Side-chain edits to a nanobody against a DUF2789 domain-containing protein

Target, a DUF2789 domain-containing protein: MEQPVHPFSELFAQLGLPSDEASIRRFIAEHSPLPGDVRLEEAPFWTPAQAQLLREERIDDADWIVTIDQLNIALHTEAEDTGVSAG

Starting nanobody, numbered sequentially like the target: QVQLQESGGGLVQAGGSLRLSCAASGSTSSIAWIGWYRQAPGKEREQVAGIVNGRRTHYADSVKGRFTISRDNDTVYLQMNSLKPEDTAVYYCAAITVDIKVLFEAYRYWGQGTQVTVSS

A model of the two together, with the target as the first chain:
């Protein structure tokens, strides 16, 4: 069993966002849920550069694909459904 | 825990076809990604193809148009057409699982590998 190569902290750092666990949980709580028909990279709070990164990383690496997909799930899910708590 | 069992490797002439299978068992509902890597002698392991959440497929540039990944329940297939000697490698099935209690932790599991040899 291996840990992932690209945890959420690495993704958030590449996006230029605070990357500690509390900041990540706050970000998810503040922006979830997205409407189901809004794709992750099309959410209104991304810069164009951030949106491009999310599109490109999904294509290039399975480990990034999983991490980005998990962010997509978290942002489209109400907190009690994922077990994520804003606290 | 996920267990992966590969089959379908072998020897084939260039231009031929081969179909690999990967049967997943155990906690398969937690699989966020399942797919194939390969490793040729003296080279680094490289990703070949995968399926994200059972829906989206993706492929390495070197195999696009020749390989097709598909899924039937907990079995994943890699159809390999127009095989070339450079496709010779050990092919590994791999799965990435996500712990539903911790959104940012994922674990990768490997199959035992199956040899594919393409002769010219």
């Amino acid at each position: 069993m291996e840990q992932p190569v690209h945890p959420f902290s690495e993704l958030f750092a590449q996006l230029g966002l605070p990357s500690d666990e509390a900041s990540i949980r706050r970000f998810i709580a503040e922006h979830s849920p997205l409407p189901g028909d809004v794709r992750l990279e099309e959410a209104p709070f991304w810069t164009p550069a951030q949106a491009q990164l999310l599109r490109e990383e999904r294509i290039d690496d399975a480990d990034w694909i999983v991490t980005i997909d998990q962010l997509n799930i978290a942002l489209h899910t109400e907190a009690e459904d994922t077990g994520v708590s804003a606290g | 825990q996920v267990q992966l069992q590969e089959s379908g490797g072998g020897l084939v002439q260039a231009g031929g076809s081969l179909r690999l299978s990967c049967a997943a068992s155990g906690s398969t509902s937690s699989i966020a990604w399942i797919g194939w890597y390969r490793q040729a002698p003296g080279k680094e392991r490289e990703q070949v193809a995968g399926i994200v959440n059972g829906r989206r497929t993706h492929y390495a540039d070197s195999v696009k148009g020749r390989f097709t990944i598909s899924r039937d329940n907990d079995t994943v297939y890699l159809q390999m057409n127009s095989l070339k000697p450079e496709d010779t490698a050990v092919y590994y099935c791999a799965a990435i699982t996500v712990d539903i209690k911790v959104l940012f932790e994922a674990y990768r599991y490997w199959g035992q590998g199956t040899q594919v040899t393409v002769s010219s």

All structures and effects described here come from calculation, and none has been measured in the laboratory.

Step 1. The nanobody's CDR3 takes Y to H at position 107, R to E at 108 and Y to F at 109. Together they are predicted to impair binding. In the starting design, the first baseline, Y107 lies along target M1, E2 and Q3, Y109 touches M1, and R108 forms salt bridges with target E2 and D63. The variant cannot be placed reliably. Putting an acid beside two acids is a plausible cause, though it is not tested alone.

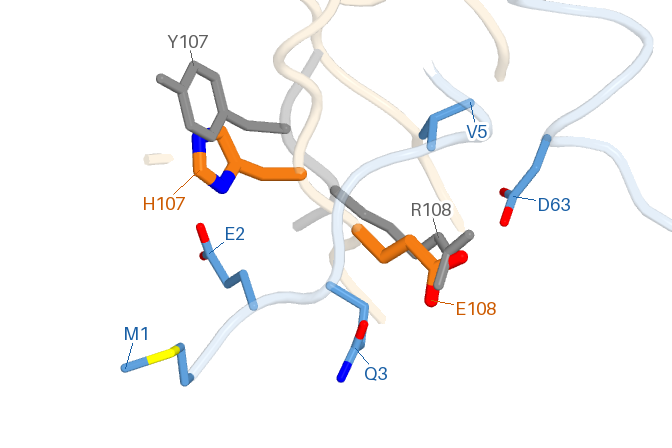
Nanobody edits R108E and Y107H near target E2, Q3 and D63, with old side chains gray, new ones orange and target residues blue. Here and below, any dashes link polar atoms that lie close in one sampled model; the text follows the consensus of the predictions, so the two can differ.

Step 2. Three CDR3 edits, I to T at position 96, Y to L at 107 and Y to G at 109, weaken the modelled interaction. I96 rests against target V66, and the tyrosines cover the target's N-terminus. Each replacement offers less nonpolar surface, which may matter, but no dependable pose emerges to show it.

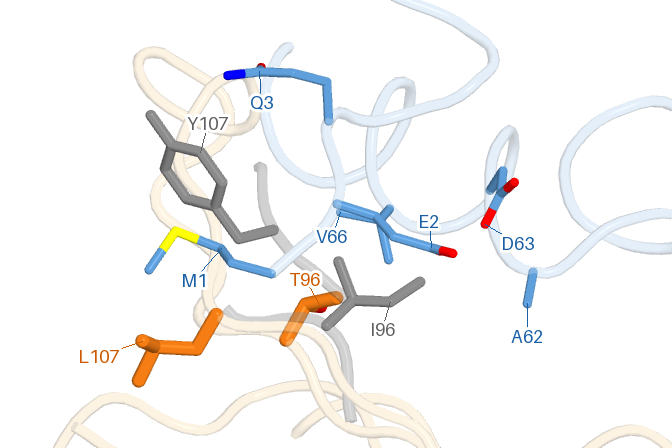
Y107L and I96T, overlaid on the earlier pose, with target M1, E2, Q3 and V66.

Step 3. R to W at position 56 in CDR2 comes with L to T at 103 and F to Y at 104 in CDR3. The calculation disfavors the set. R56 sits near the like charge of target R58, L103 touches target V84, and F104 meets target F8, E21 and R25. Any relief from removing the charge may be outweighed by making the CDR3 residues more polar, but the variant's placement is uncertain.

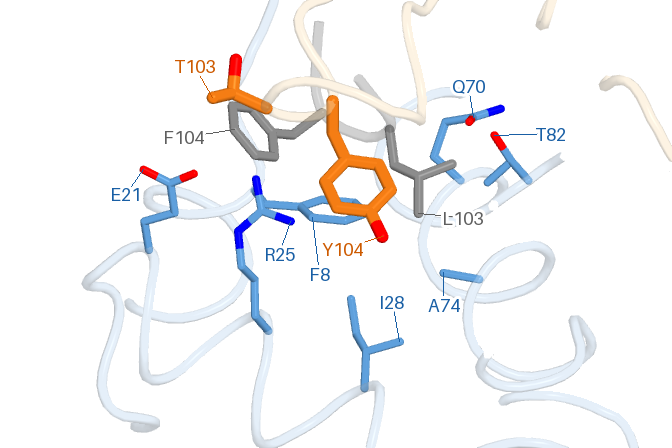
F104Y and L103T with target F8, E21 and R25.

Step 4. A single edit, I to V at position 96, is predicted to impair binding. Valine is one methyl group shorter and may reach target V66 less well. With no trustworthy pose for the variant, this remains an inference.

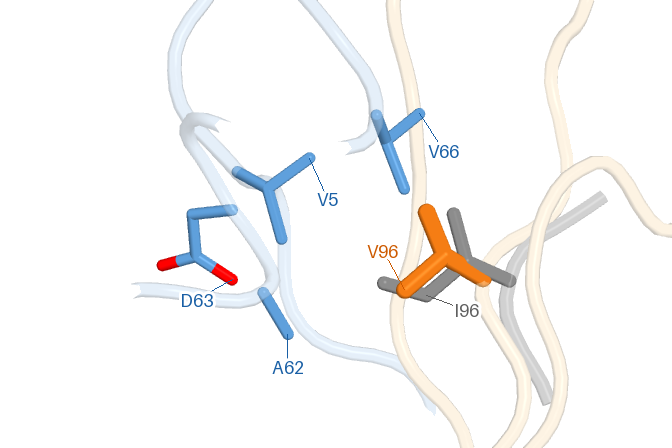
I96V with target A62, D63 and V66.

Step 5. With N to F at position 53, A to G at 106 and R to S at 108, the modelled interaction gets weaker. Phenylalanine cannot reproduce the hydrogen bond from CDR2's N53 to target D69, glycine lacks the methyl group A106 offers target P4, and serine cannot form R108's salt bridges. The binding mode is unresolved, and any of these could contribute.

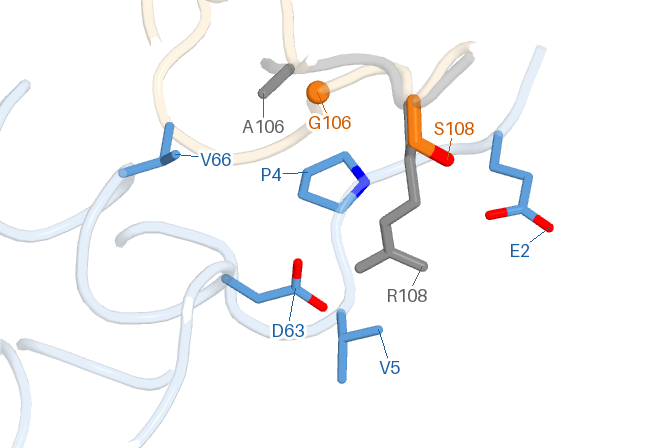
R108S and A106G, overlaid on the earlier pose, with target E2, P4 and D63.

Step 6. T to L at position 57 in CDR2, V to P at 102 and A to E at 106 are disfavored by the calculation. Only A106 has a steady target contact, with P4, and the variant finds no convincing pose. Proline may constrain CDR3, or glutamate may be unwelcome at a nonpolar contact.

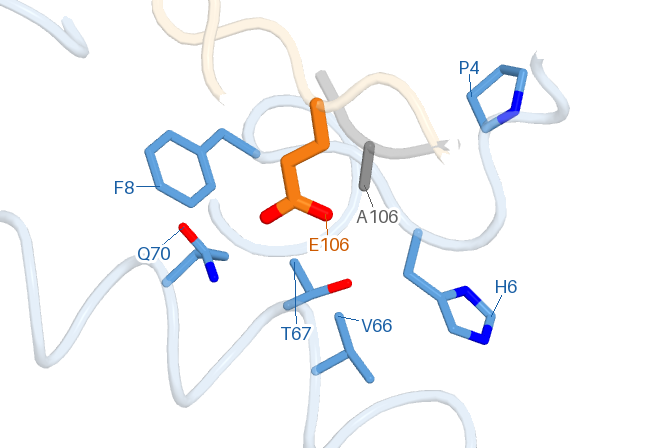
A106E with target P4, V66 and T67.

Step 7. The edits are R to K at position 56, Y to R at 107 and Y to P at 109, and they are predicted to impair binding. Lysine retains the positive charge that lies near target R58, while the aromatic rings beside target M1 disappear. The variant's position is too uncertain to separate these effects, and the starting design remains the baseline.

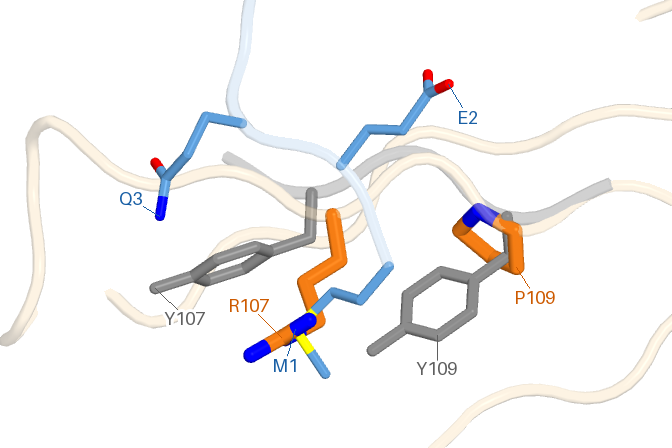
Y107R and Y109P, overlaid on the earlier pose, with target M1, E2 and Q3.

Step 8. N to S at position 53, L to F at 103 and A to M at 106 strengthen the modelled interaction. S53 keeps the hydrogen bond to target D69. Position 103 leaves target V84 for helical residues E21, I24 and R25, whose aliphatic portions can support a ring. Where A106 touched P4, M106 reaches target V5, V66, T67 and Q70, and its backbone hydrogen-bonds to that of V5. Broader packing probably helps, although no edit can take sole credit. All three enter the baseline.

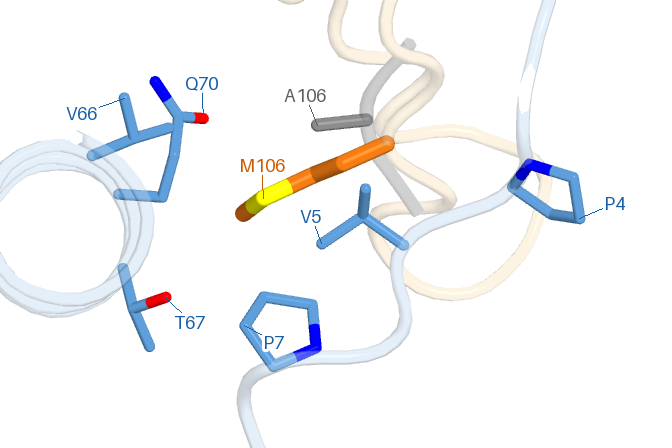
A106M with target V5, V66, T67 and Q70.

Step 9. I to V at position 96, F to S at 103 and Y to D at 107 leave predicted binding about the same. V96 only grazes target V66, where I96 met both A62 and V66. S103 retains just a faint contact with R25, and D107 gives up the tyrosine's contacts with E2, Q3 and P4. However, the nanobody shifts: its I100 reaches target A74, and its K101 touches T82 and hydrogen-bonds to the D81 backbone. These gains may offset the losses. The edits are not kept.

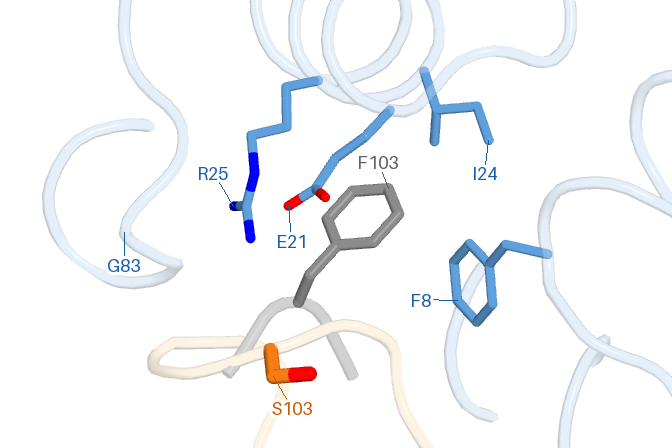
F103S with target E21, I24 and R25.

Step 10. W to I at position 33 in CDR1, R to S at 108 and Y to H at 109 are strongly disfavored by the calculation. In the baseline, W33 covers target A62 and V66, R108 pairs with D63 and makes a backbone hydrogen bond with Q3, and Y109 hydrogen-bonds to E2. The variant has no reliable pose. Losing a broad ring and a salt bridge together could explain the size of the drop.

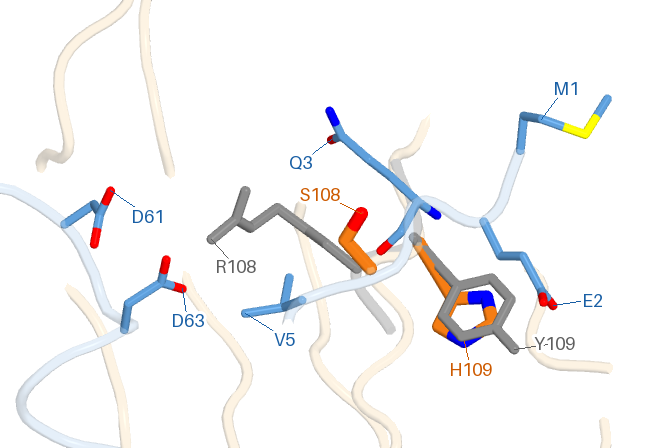
R108S and Y109H, overlaid on the earlier pose, with target E2, Q3 and D63.

Step 11. K to R at position 101 makes little difference to predicted binding. Neither side chain holds a steady target contact, so exchanging one positive group for another has little to act on. The baseline keeps K101.

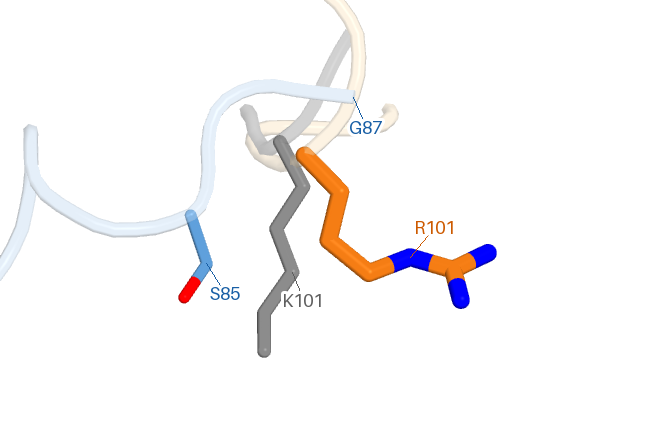
K101R with target S85 and G87.

Step 12. With Y to H at position 109 alone, the modelled interaction is essentially unchanged. H109 still touches target E2 but loses the hydrogen bond, while nanobody F103 gains contact with target F8. The bond appears dispensable, which points to the edits at 33 or 108 as the likelier trouble in step 10. Y109 stays.

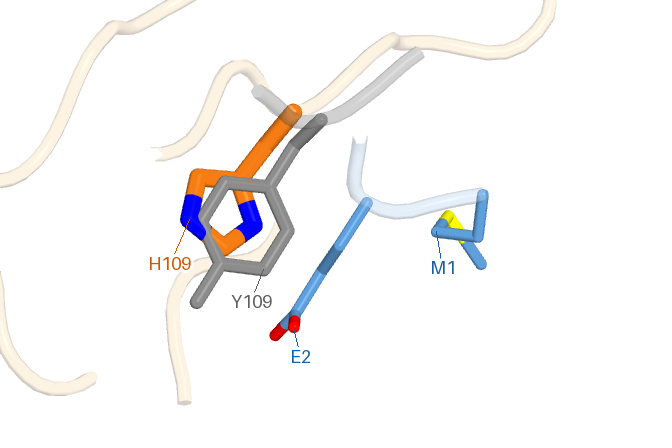
Y109H with target M1 and E2.

Step 13. CDR3 takes D to S at position 99, I to A at 100 and V to L at 102. This is predicted to improve binding greatly. Position 99 has no steady contact before or after, and A100 loses I100's glancing contacts with target Q70 and G83. L102, unlike the valine, settles against target F8, R25 and I28, suggesting that its extra reach suits this largely hydrophobic patch. The pose also shifts. Nanobody A32 meets target V66, F103 adds F8, and M106 leaves V5 and Q70. Framework Q47 moves its hydrogen bond from the backbone of target A62 to that of I59. The gain belongs to the three edits together, and all join the baseline.

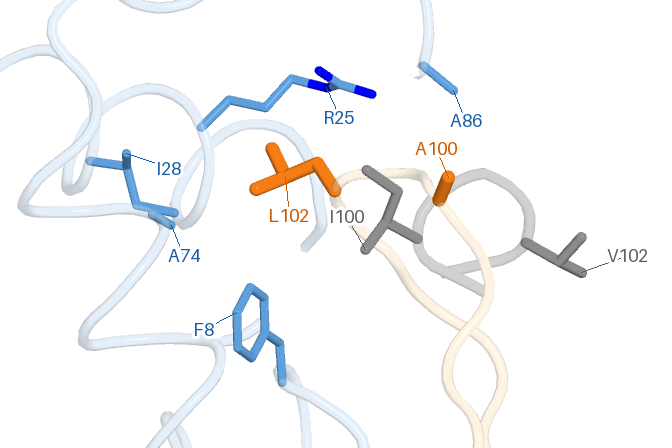
V102L and I100A, with the old binder overlaid on the new pose, near target F8, R25 and I28.

Step 14. After F to Y at position 103, E to R at 105 and M to V at 106, the modelled interaction gets much weaker. F103 spans target F8, E21, I24 and R25, but Y103 keeps only E21, perhaps because its hydroxyl fits poorly there. The shorter V106 trades contacts with target D63 and V66 for light ones with Q3, P4 and V5. R105 merely brushes P4, where E105 had no steady partner, and nanobody A32 loses V66.

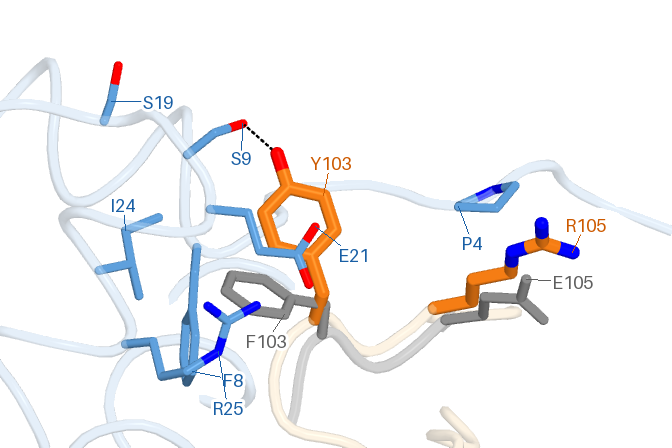
F103Y and E105R with target P4, F8, E21, I24 and R25.

Step 15. The calculation strongly disfavors H to F at position 58 in CDR2, combined with I to V at 96 and M to F at 106. H58 lies against target I65, while I96 and M106 share target D63 and V66, with I96 also touching A62. A shorter residue beside a rigid ring may spoil this fit, though the variant yields no firm pose to confirm it.

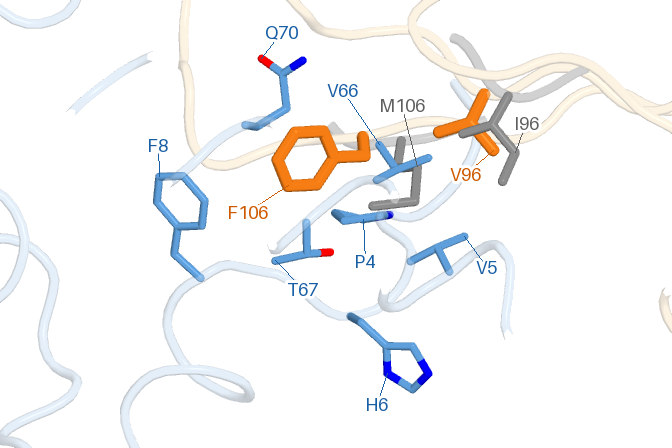
M106F and I96V with target F8, V66, T67 and Q70.

Step 16. Y to D at position 107, now on its own, is predicted to improve binding. In this baseline the tyrosine only skims target P4, and the aspartate has no steady contact. Nanobody F104 gains contact with target H6, so the benefit may be an indirect adjustment of the loop; the contacts at 107 do not explain it. D107 is carried forward.

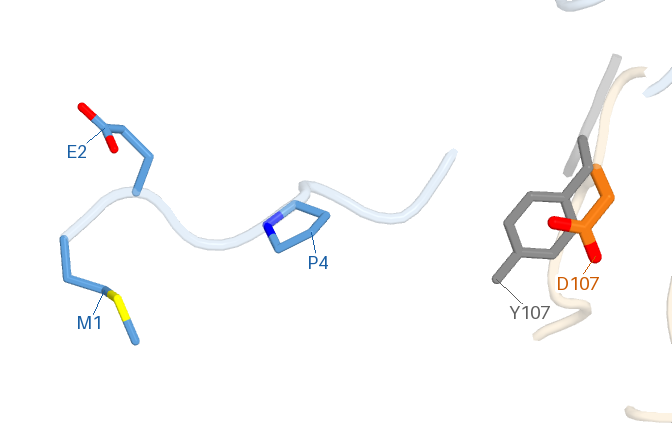
Y107D with target M1, E2 and P4.

Step 17. L to Y at position 102 makes the modelled interaction far weaker. L102 nestles against target R25 and I28, whereas Y102 loses I28 and only brushes E21 and R25. Since this edit stands alone, it shows how sensitive the position is. The site appears to suit leucine's size and shape better than a long ring with a polar tip.

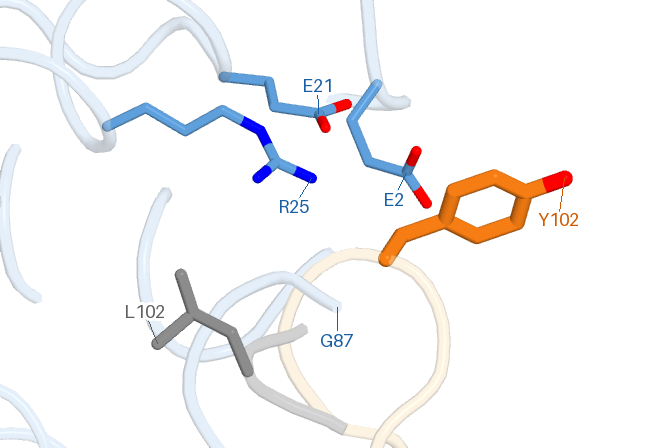
L102Y, with the old binder overlaid on the new pose, near target E21 and R25.

Step 18. S to N at position 53, R to K at 56 and L to A at 102 are predicted to impair binding severely. N53 preserves the hydrogen bond to target D69, and K56 forms a salt bridge with D69, where R56 sat near the like charge of target R39. But A102 loses target R25 and I28, and the pose shifts. Nanobody Q47 regains target A62, while A32 leaves V66 and both F103 and F104 lose their contacts with H6. The new salt bridge does not rescue the set, and in light of step 17, losing leucine is a likely cause.

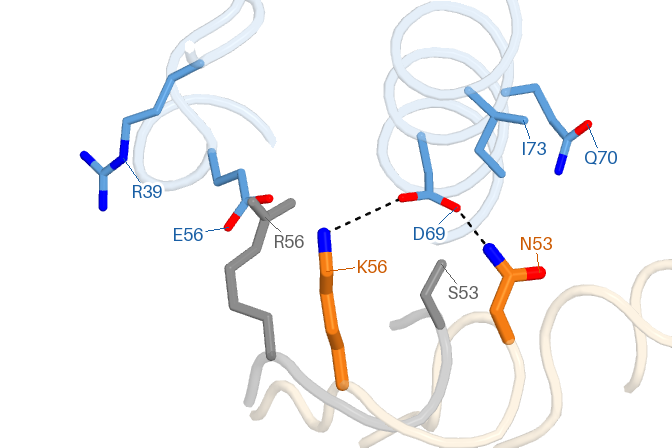
R56K and S53N with target R39 and D69.

The best design is the baseline from step 16. It carries the edits from steps 8, 13 and 16, and is predicted to bind far better than the start, with a confidently modelled interface.

Final nanobody: QVQLQESGGGLVQAGGSLRLSCAASGSTSSIAWIGWYRQAPGKEREQVAGIVSGRRTHYADSVKGRFTISRDNDTVYLQMNSLKPEDTAVYYCAAITVSAKLFFEMDRYWGQGTQVTVSS

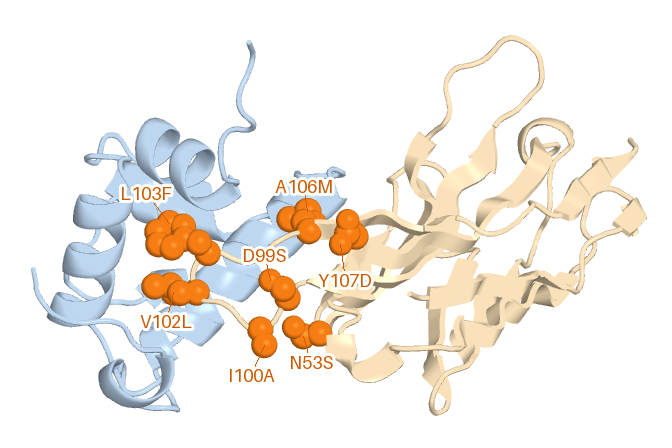
The whole final complex, with the target pale blue, the nanobody pale orange and side chains that differ from the start as orange spheres.

The predictions favor a hydrophobic stretch of CDR3 against this target. Leucine at nanobody position 102 meets target R25 and I28, and phenylalanine at 103 covers H6, F8, E21, I24 and R25. F104 touches H6, P7, F8, T67 and Q70, with a backbone hydrogen bond to H6. Flexible methionine at 106 links target P7 to D63 and V66.

Around target A62, I65 and V66, the favored design keeps mostly nonpolar contacts from nanobody A32, W33, V52, H58 and I96, with V98 against target Q70. It also has a hydrogen-bonding side chain, S53, for target D69 and a positive one, R108, for target D63. At 107, aspartate is preferred to tyrosine in the later pose, while conservative edits at 101 and 109 changed little when tried.

The calculations argue most directly against tyrosine at 102 and, in the starting design, valine at 96. Alanine at 102, tyrosine at 103, valine or phenylalanine at 106, and replacing W33 or R108 also look best avoided, though these were tried only alongside other edits.